The target was a phosphate transport regulator from candidate division MSBL1. Its binding site was a mostly helical surface, rich in glutamate and aspartate, with a few aliphatic side chains among the charges.

Target sequence: MSPVESLSWLGREREERALTLCDEHLSKVVEVADSMRKTFYSFAEDGEEVASHTRKVLEGEKEADQKKAEVLKEVSAGTLSRVSREAIIRMIITADDIAENARAAVEKLSFLDPEDVDEDVRVGLKEISDYACQTVKLLKEAFSISLHDNLEEAINKTEEIEKMEEKVDHFRAENLLPKIIEWTNNSQNPGNSILVMEIESNIEEVVDNTENSADIIREIVIGTL

Starting sequence of the 63-residue minibinder: SSRRKRLEIALKWYEAYADAIQRLIDSIENDDDGDDIEKKKEILKKLREKKAAAEERIKELEQ

Predicted structure:
């Protein structure tokens, strides 16, 4: 095979097993994010499917954690260079935090009924969860592209993730947080508002960890040149 | 601020592209493989485009 493959360390023979496991992990992380999105969609509507989607998030997060353990076991086998091992470890830890934050969001949501939260806030949580899920799907795409030695396309995909994170930051500042504040100022139950702020923070962390994972991919792609 | 954070990110990628460009130039100058050189030149062109885009982003954020 030509030296072209050496321009993307992620496609190299020695790393193939570990990278396949990372790809499987990211597929599970996407499933978790999508189930989280569905949880918030149900909560914004009537809440009837919140419990079932929450169970899928919890089950998926456990599966992602198991896949992370497989990745860590593979990299500890000593067949990889130190640079490759360190990069894969950084990526898997950051990517797994995506699933952990999605789990945390829905676990906290399980303490609330839709009627406990203002309708505009429920819609805002639905919208940010949808942005978060879209961002995680872009990360899976970026990783898959990076495995096939398409330098420019991989970098372009990580730039889409960066733009999505900026869109989420803007949505939070201009739409979601003002609505939470207005609701809280008119509410007799500040405990629910505190919990909703923590939930919103967990969803933001899904996006932030997704961007951090994408940055690692971009660093690797640029650095292998 | 959000602008400051975005500027720091843009500067980070600008420097990363500049470093990759220099490494690739050094590799081309020290490499006698003709096929490998033409691929490296294609990559160099794309890196220069990315560096230029990052530089333009920095200028926008400094205004």
């Amino acid at each position: 095979m030509s030296p072209v493959e050496s321009l993307s360390w992620l496609g190299r023979e020695r790393e193939e097993r570990a990278l396949t496991l990372c790809d499987e992990h990211l597929s599970k992380v996407v499933e978790v994010a999508d189930s989280m999105r569905k949880t918030f969609y149900s909560f914004a509507e009537d809440g009837e499917e919140v419990a079932s989607h929450t169970r899928k998030v919890l089950e998926g997060e456990k599966e992602a954690d198991q896949k992370k353990a497989e990745v860590l076991k593979e990299v500890s086998a000593g067949t990889l260079s130190r640079v490759s091992r360190e990069a894969i470890i950084r990526m898997i830890i950051t990517a797994d935090d995506i699933a952990e934050n999605a789990r945390a969001a829905v676990e906290k949501l399980s303490f609330l009924d839709p009627e406990d939260v203002d309708e505009d806030v429920r819609v805002g949580l639905k919208e940010i969860s949808d942005y978060a899920c879209q961002t995680v799907k872009l990360l899976k795409e970026a990783f898959s592209i990076s495995l096939h030695d398409n330098l420019e396309e991989a970098i372009n995909k990580t730039e889409e993730i960066e733009k999505m994170e900026e869109k989420v930051d803007h949505f939070r500042a201009e739409n979601l947080l003002p609505k939470i504040i207005e609701w809280t100022n008119n509410s007799q139950n500040p405990g629910n508002s505190i919990l909703v702020m923590e939930i919103e923070s967990n969803i933001e962390e899904v996006v932030d960890n997704t961007e951090n994972s994408a940055d690692i991919i971009r660093e690797i792609v640029i650095g292998t040149l | 601020s959000s602008r400051r954070k975005r500027l720091e990110i843009a500067l980070k990628w600008y420097e990363a592209y500049a470093d990759a460009i220099q490494r690739l130039i050094d590799s081309i100058e020290n490499d006698d493989d003709g096929d490998d050189i033409e691929k490296k030149k294609e990559i160099l062109k794309k890196l220069r485009e990315k560096k230029a885009a990052a530089e333009e982003r920095i200028k926008e954020l400094e205004q």

All structures and outcomes here were computed rather than measured, so every effect on binding is a prediction.

Two binder helices faced the site. From the first, Trp13, Ala16 and Tyr17 gathered around target Ile222, while Arg6, Lys12 and Arg23 made polar contacts. From the second, Ile43 and Leu47 rested against target Leu225, and Lys46, Lys50 and Arg57 paired with target glutamates. Each mutant was made from the baseline, the best design up to that point, and compared with it.

## R23M in the first helix

In the R23M mutant, the predicted interaction with the target was greatly weakened. Binder Arg23 had donated a hydrogen bond to the backbone of target Ile222, near the end of a helix. Exposed carbonyls at helix ends are good partners for arginine, and a methionine side chain has no comparable donor. The mutant could not be placed reliably on the target, so the missing bond was only a likely cause. The starting design remained the baseline.

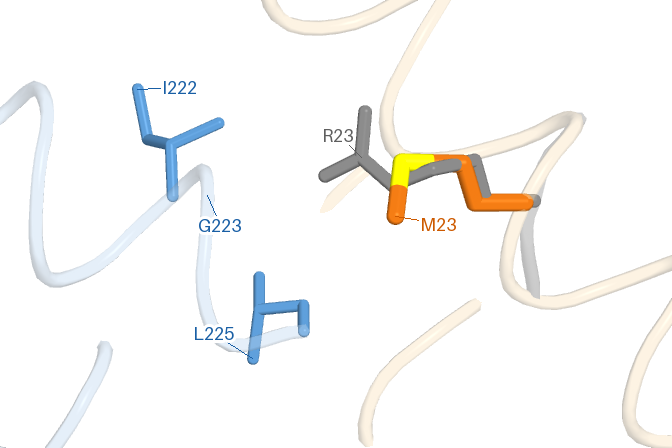
R23M beside target Ile222, Gly223 and Leu225, with the old side chain in gray, the new one in orange and target residues in blue. Here and below, any dashes link polar atoms that lie close in one sampled model; some don't hold up in repeat predictions, and the text doesn't count them.

## A20V in the first helix

The A20V mutant, set against the baseline, was predicted to be a far weaker binder. Binder Ala20 had only grazed target Ile222, and with valine no dependable complex emerged. The branched side chain may have been too bulky for the space, or less favorable to the helix. Alanine was kept.

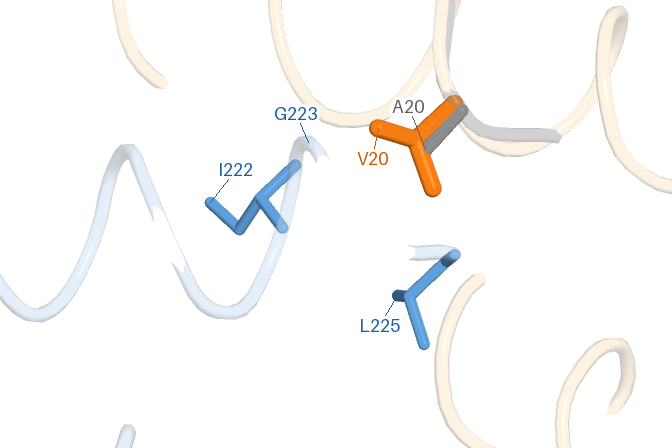
A20V with target Ile222, Gly223 and Leu225.

## Y17L in the first helix

If Y17L were made, the prediction indicated, binding would be severely compromised. Binder Tyr17 had lain against both Ile155 and Ile222 of the target, spanning two parts of the site. The leucine mutant had no well-defined binding mode. Hydrophobicity alone seemed insufficient, perhaps because leucine lacked the reach and flat face of the ring. Tyrosine stayed.

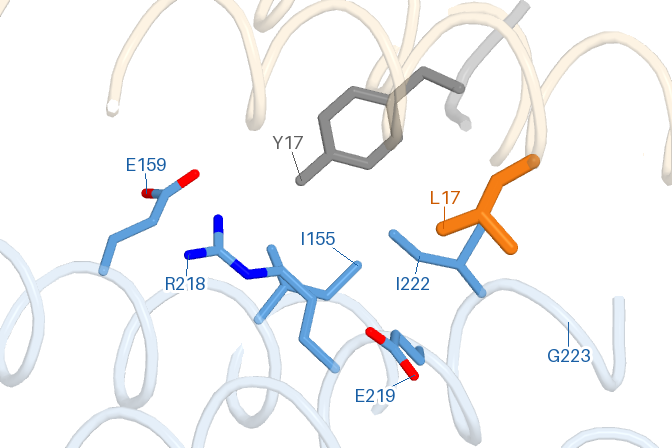
Y17L among target Ile155, Glu159, Arg218 and Ile222.

## W13E in the first helix

Where W13E was made, predicted affinity fell steeply. The indole of binder Trp13 had covered target Asp215, Arg218, Glu219 and Ile222. Glutamate removed that broad surface and would have brought a negative charge close to target carboxylates. Either effect could have explained the loss, although the mutant's placement was too uncertain to tell. The mutation was dropped.

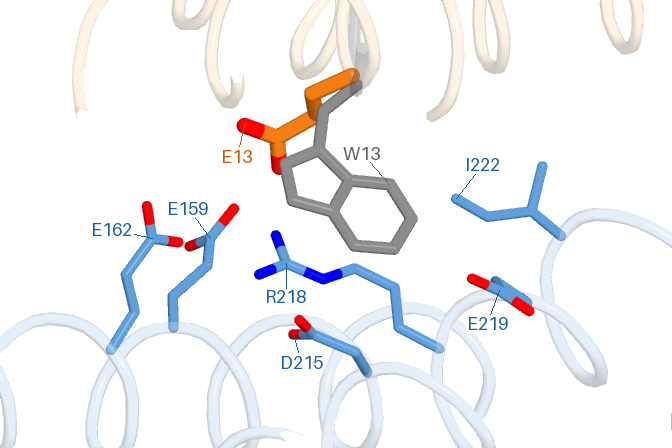
W13E facing target Asp215, Arg218, Glu219 and Ile222.

## W13F in the starting design

In the W13F mutant, the modelled interaction was much weakened. Phenylalanine preserved the aromatic character of binder position 13 and added no charge, yet no trustworthy complex was obtained. This suggested that the starting design depended on the larger indole lying across the target helix between Asp215 and Ile222. The baseline was unchanged.

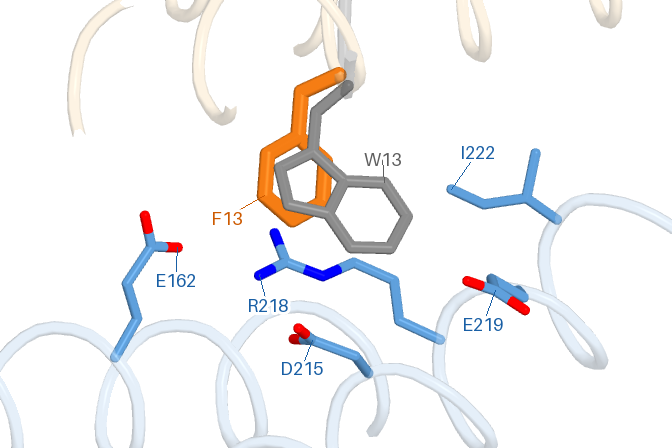
W13F with target Glu162, Asp215, Arg218, Glu219 and Ile222.

## K39W in the second helix

Compared with the baseline, the K39W mutant was computed to be a much weaker binder. Binder Lys39 had leaned on target Val4, outside the main site. Tryptophan might have suited such a nonpolar neighbor, but the mutant found no convincing position on the target. The lysine's modest contact did not explain so large a loss; added bulk and reduced positive charge were both possible causes. Lysine was retained.

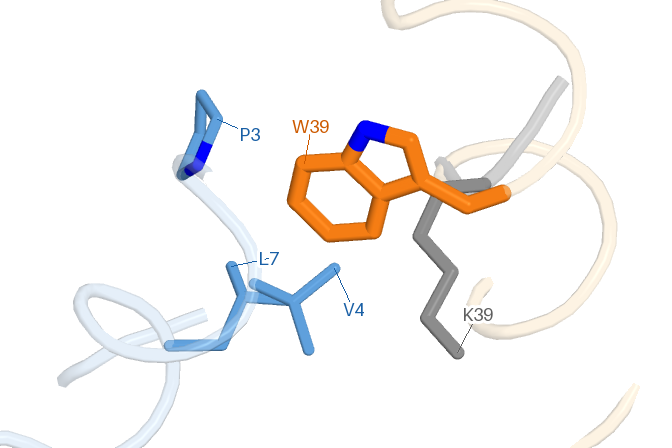
K39W near target Pro3, Val4 and Leu7.

## K50G in the second helix

Were K50G made, binding would be expected to suffer badly. Binder Lys50 had used its whole length, touching target Ile155, hydrogen bonding to Asn156 and forming a salt bridge with Glu159. Glycine could supply none of these side-chain interactions and may also have loosened the helix. No reliable bound structure was available to separate these effects, and the mutation was discarded.

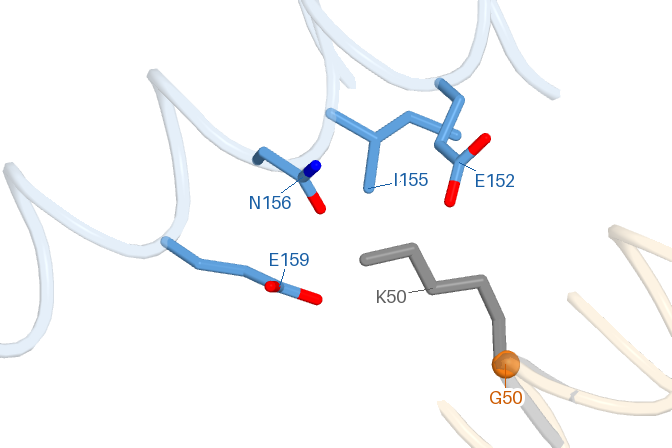
K50G opposite target Glu152, Ile155, Asn156 and Glu159.

## S1K at the amino terminus

Where S1K was made, the binder's predicted affinity climbed. Ser1, in the binder's terminal loop, had made no lasting contact with the target. Lys1 lay along target Glu165 and formed salt bridges with Glu165 and Glu211, while its backbone hydrogen bonded to Asp169. The long cationic side chain apparently tied an unused end of the binder to an acidic patch. This mutant became the baseline.

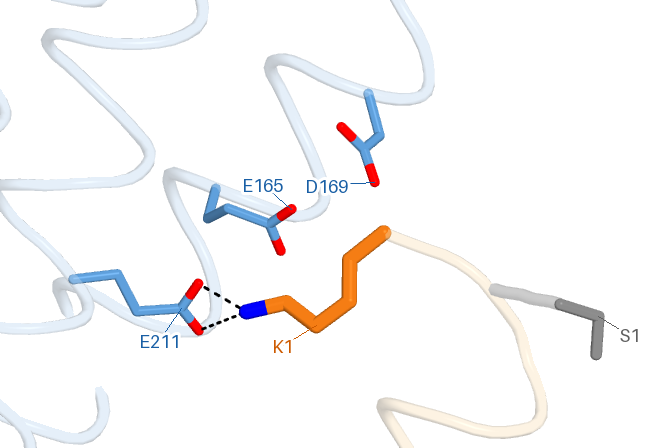
S1K with target Glu165, Asp169 and Glu211.

## W13F in the presence of Lys1

In the W13F mutant of this baseline, the predicted interaction was sharply weakened. Phe13 kept no steady hold on the target surface that tryptophan had covered, and the binder shifted. Binder Lys1 lost its packing against target Glu165, and binder Arg6 lost a salt bridge with target Glu166. At this stage the indole seemed to help position the binder as a whole, and it was kept.

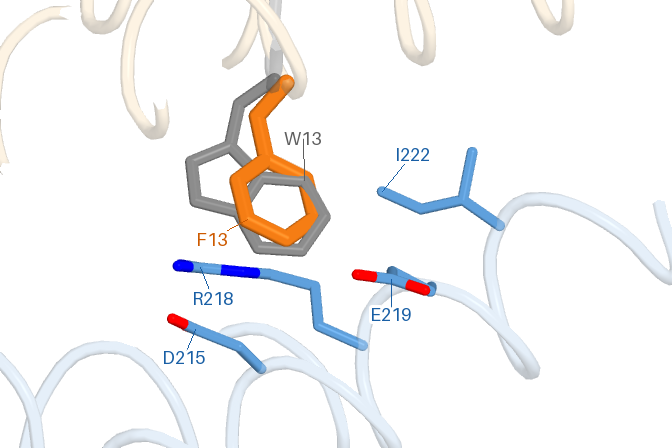
W13F and target Asp215, Arg218, Glu219 and Ile222.

## I9K in the first helix

The I9K mutant, set against the baseline, was predicted to be a stronger binder. Binder Ile9 had had no consistent partner on the target. Lys9 formed salt bridges with target Glu211 and Asp215 and also rested against the latter. As at position 1, a flexible positive side chain appeared to exploit carboxylates that a neutral residue had left unused. I9K joined S1K in the baseline.

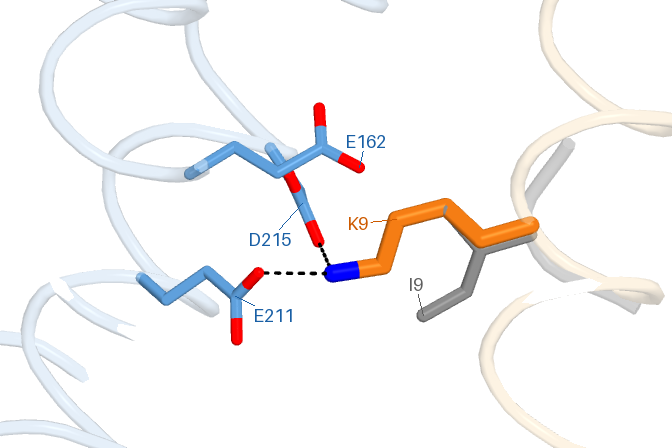
I9K beside target Glu162, Glu211 and Asp215.

## E42R+K46F in the second helix

If E42R+K46F were made, binding would be expected to improve. Binder Lys46 had packed against target Glu152 and paired with its charge, while binder Glu42 had made no stable contact. In the mutant, Arg42 took over the salt bridge, and Phe46 lay against target Glu152 and Ile155. Binder Ile43 regained the contact with target Leu225 seen in the starting design, while binder Lys50 lost its packing against target Ile155.

The pair seemed to divide the work, with one residue supplying charge and the other a nonpolar surface. Neither mutation was tested alone, so neither could be given the credit. Both were carried into the baseline.

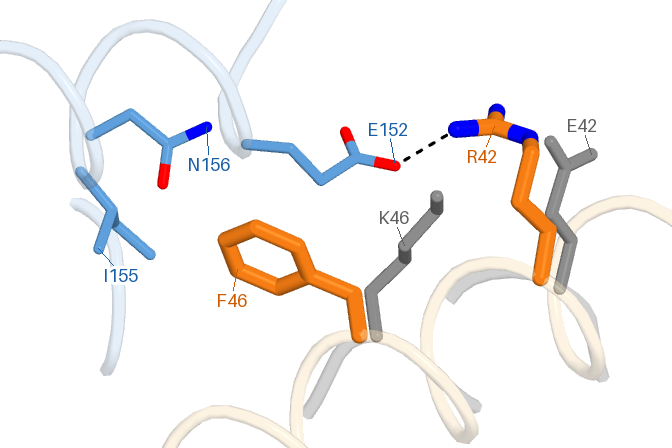
E42R+K46F with target Glu152, Ile155 and Asn156.

## D26N in the first helix

Where D26N was made, computed affinity was essentially preserved. Neither aspartate nor asparagine at binder position 26 engaged the target in a sustained way. Removing a negative charge away from the contact surface apparently offered little, even against so acidic a site. The mutation was not adopted.

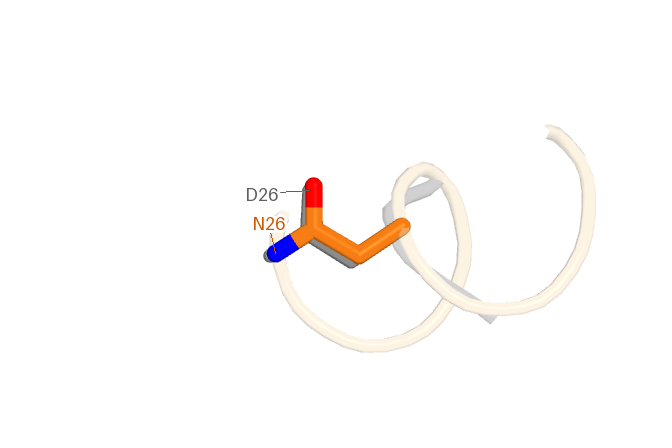
D26N on the binder, with no target residue near enough to be drawn.

## D19Q+S27R in the first helix

In the D19Q+S27R mutant, the predicted interaction was about the same. Binder position 19 lacked a regular target partner before and after, and Arg27 merely brushed target Leu225, which serine had not engaged. The pair made the binder more positive without creating a salt bridge to the target, suggesting that added charge needed a nearby partner to count. The baseline stood.

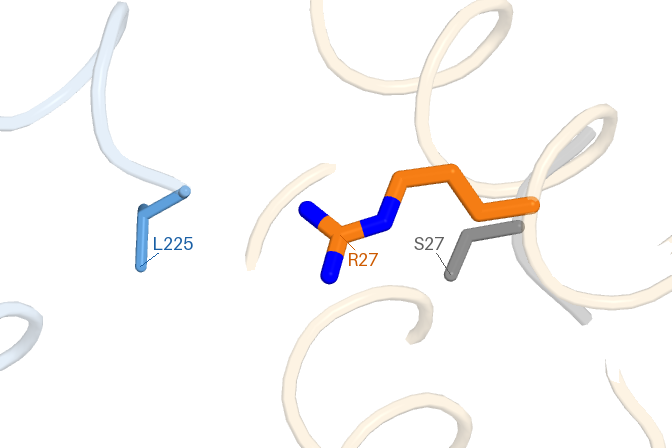
S27R, from the D19Q+S27R mutant, near target Leu225.

## W13F in the presence of Lys1, Lys9, Arg42 and Phe46

Set against this baseline, the W13F mutant was predicted to be a roughly equivalent binder. Phe13 now covered target Asp215, Arg218, Glu219 and Ile222, as tryptophan had. Binder Lys1 gained packing against target Glu165, and binder Lys9 gained a salt bridge with target Glu162, although it also approached the like charge of target Arg218.

The same mutation had twice been very costly. The contacts added since then probably held the binder in place well enough for a smaller ring to serve. Phenylalanine brought no clear advantage, however, and Trp13 stayed.

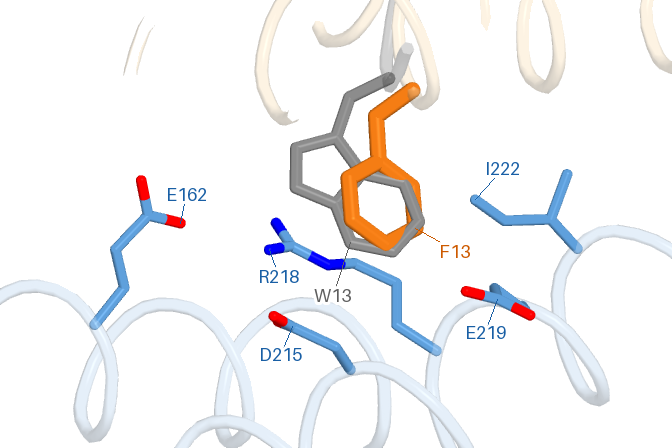
W13F among target Glu162, Asp215, Arg218, Glu219 and Ile222.

## K12Y in the first helix

If K12Y were made, binding would be expected to remain largely untouched. Binder Lys12 had lain against target Glu219 and formed a salt bridge with it. Tyr12 kept the packing and offered a hydrogen bond to the same residue. One polar interaction seemed to compensate for the other, and the baseline retained lysine.

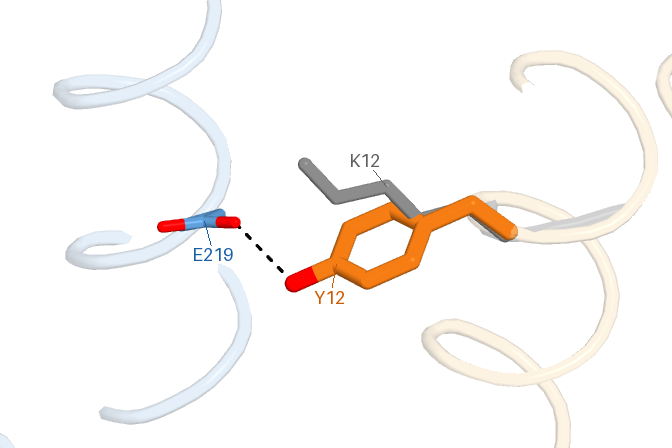
K12Y next to target Glu219.

## A54Q in the second helix

Where A54Q was made, modelled affinity held about level. Binder Ala54 had made no persistent contact, and the longer glutamine only skimmed target Arg218. So marginal a contact presumably added little, and the mutation was not kept.

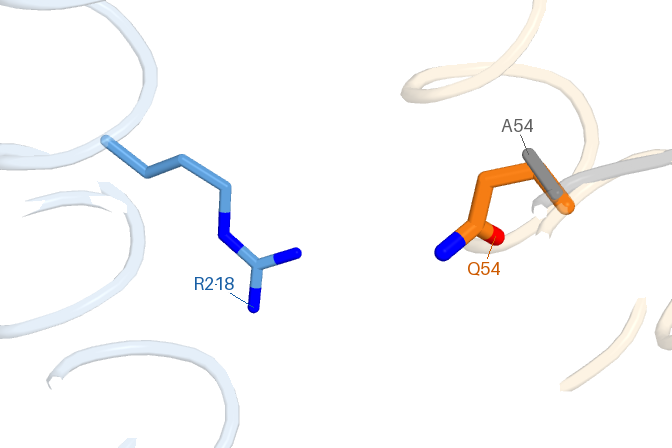
A54Q near target Arg218.

## The resulting design and the target's preferences

The best design carried S1K+I9K+E42R+K46F. It was predicted to bind far better than the starting design, and its interface was modelled with confidence.

Final sequence: KSRRKRLEKALKWYEAYADAIQRLIDSIENDDDGDDIEKKKRILKFLREKKAAAEERIKELEQ

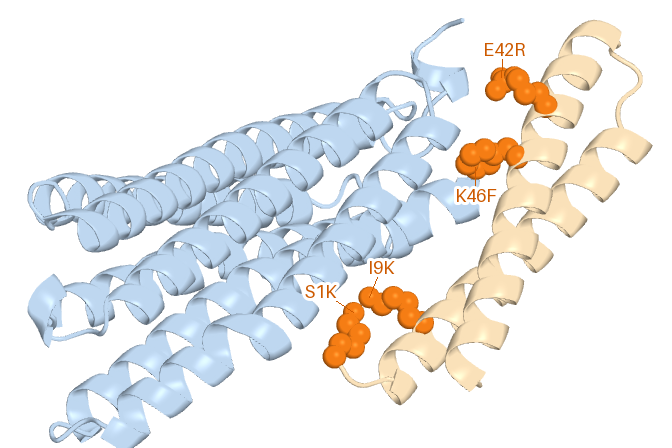
The final complex, with the target in pale blue, the binder in pale orange and the side chains of S1K+I9K+E42R+K46F as orange spheres.

The predictions favored a binder with an aromatic center: Trp13 across the target helix from Asp215 to Ile222, and Tyr17 spanning target Ile155 and Ile222. Around it, the preferred design had small alanines at positions 16 and 20, aliphatic Ile43 and Leu47 against target Leu225, and Arg23 donating hydrogen bonds to the backbone of target Ile222 and Gly223. Binder Phe46, introduced together with Arg42, added nonpolar contact with target Ile155.

They also favored long cationic side chains within reach of particular target carboxylates. Binder Lys1 and Lys9 met Glu211, with Lys9 also reaching Asp215; Arg6 met Glu165, Glu166 and Asp169; and Arg42, Lys50 and Arg57 met Glu152, Glu159 and Glu166, respectively. Either lysine or tyrosine at position 12 suited target Glu219, whereas extra positive charge without a partner brought no evident gain.

The binder changes to avoid, each tested only in the starting design, were glutamate at 13, leucine at 17, valine at 20, methionine at 23, tryptophan at 39 and glycine at 50. Phenylalanine at 13 was tolerated only once the surrounding interface had been reinforced, so the predictions favored tryptophan as the safer residue there.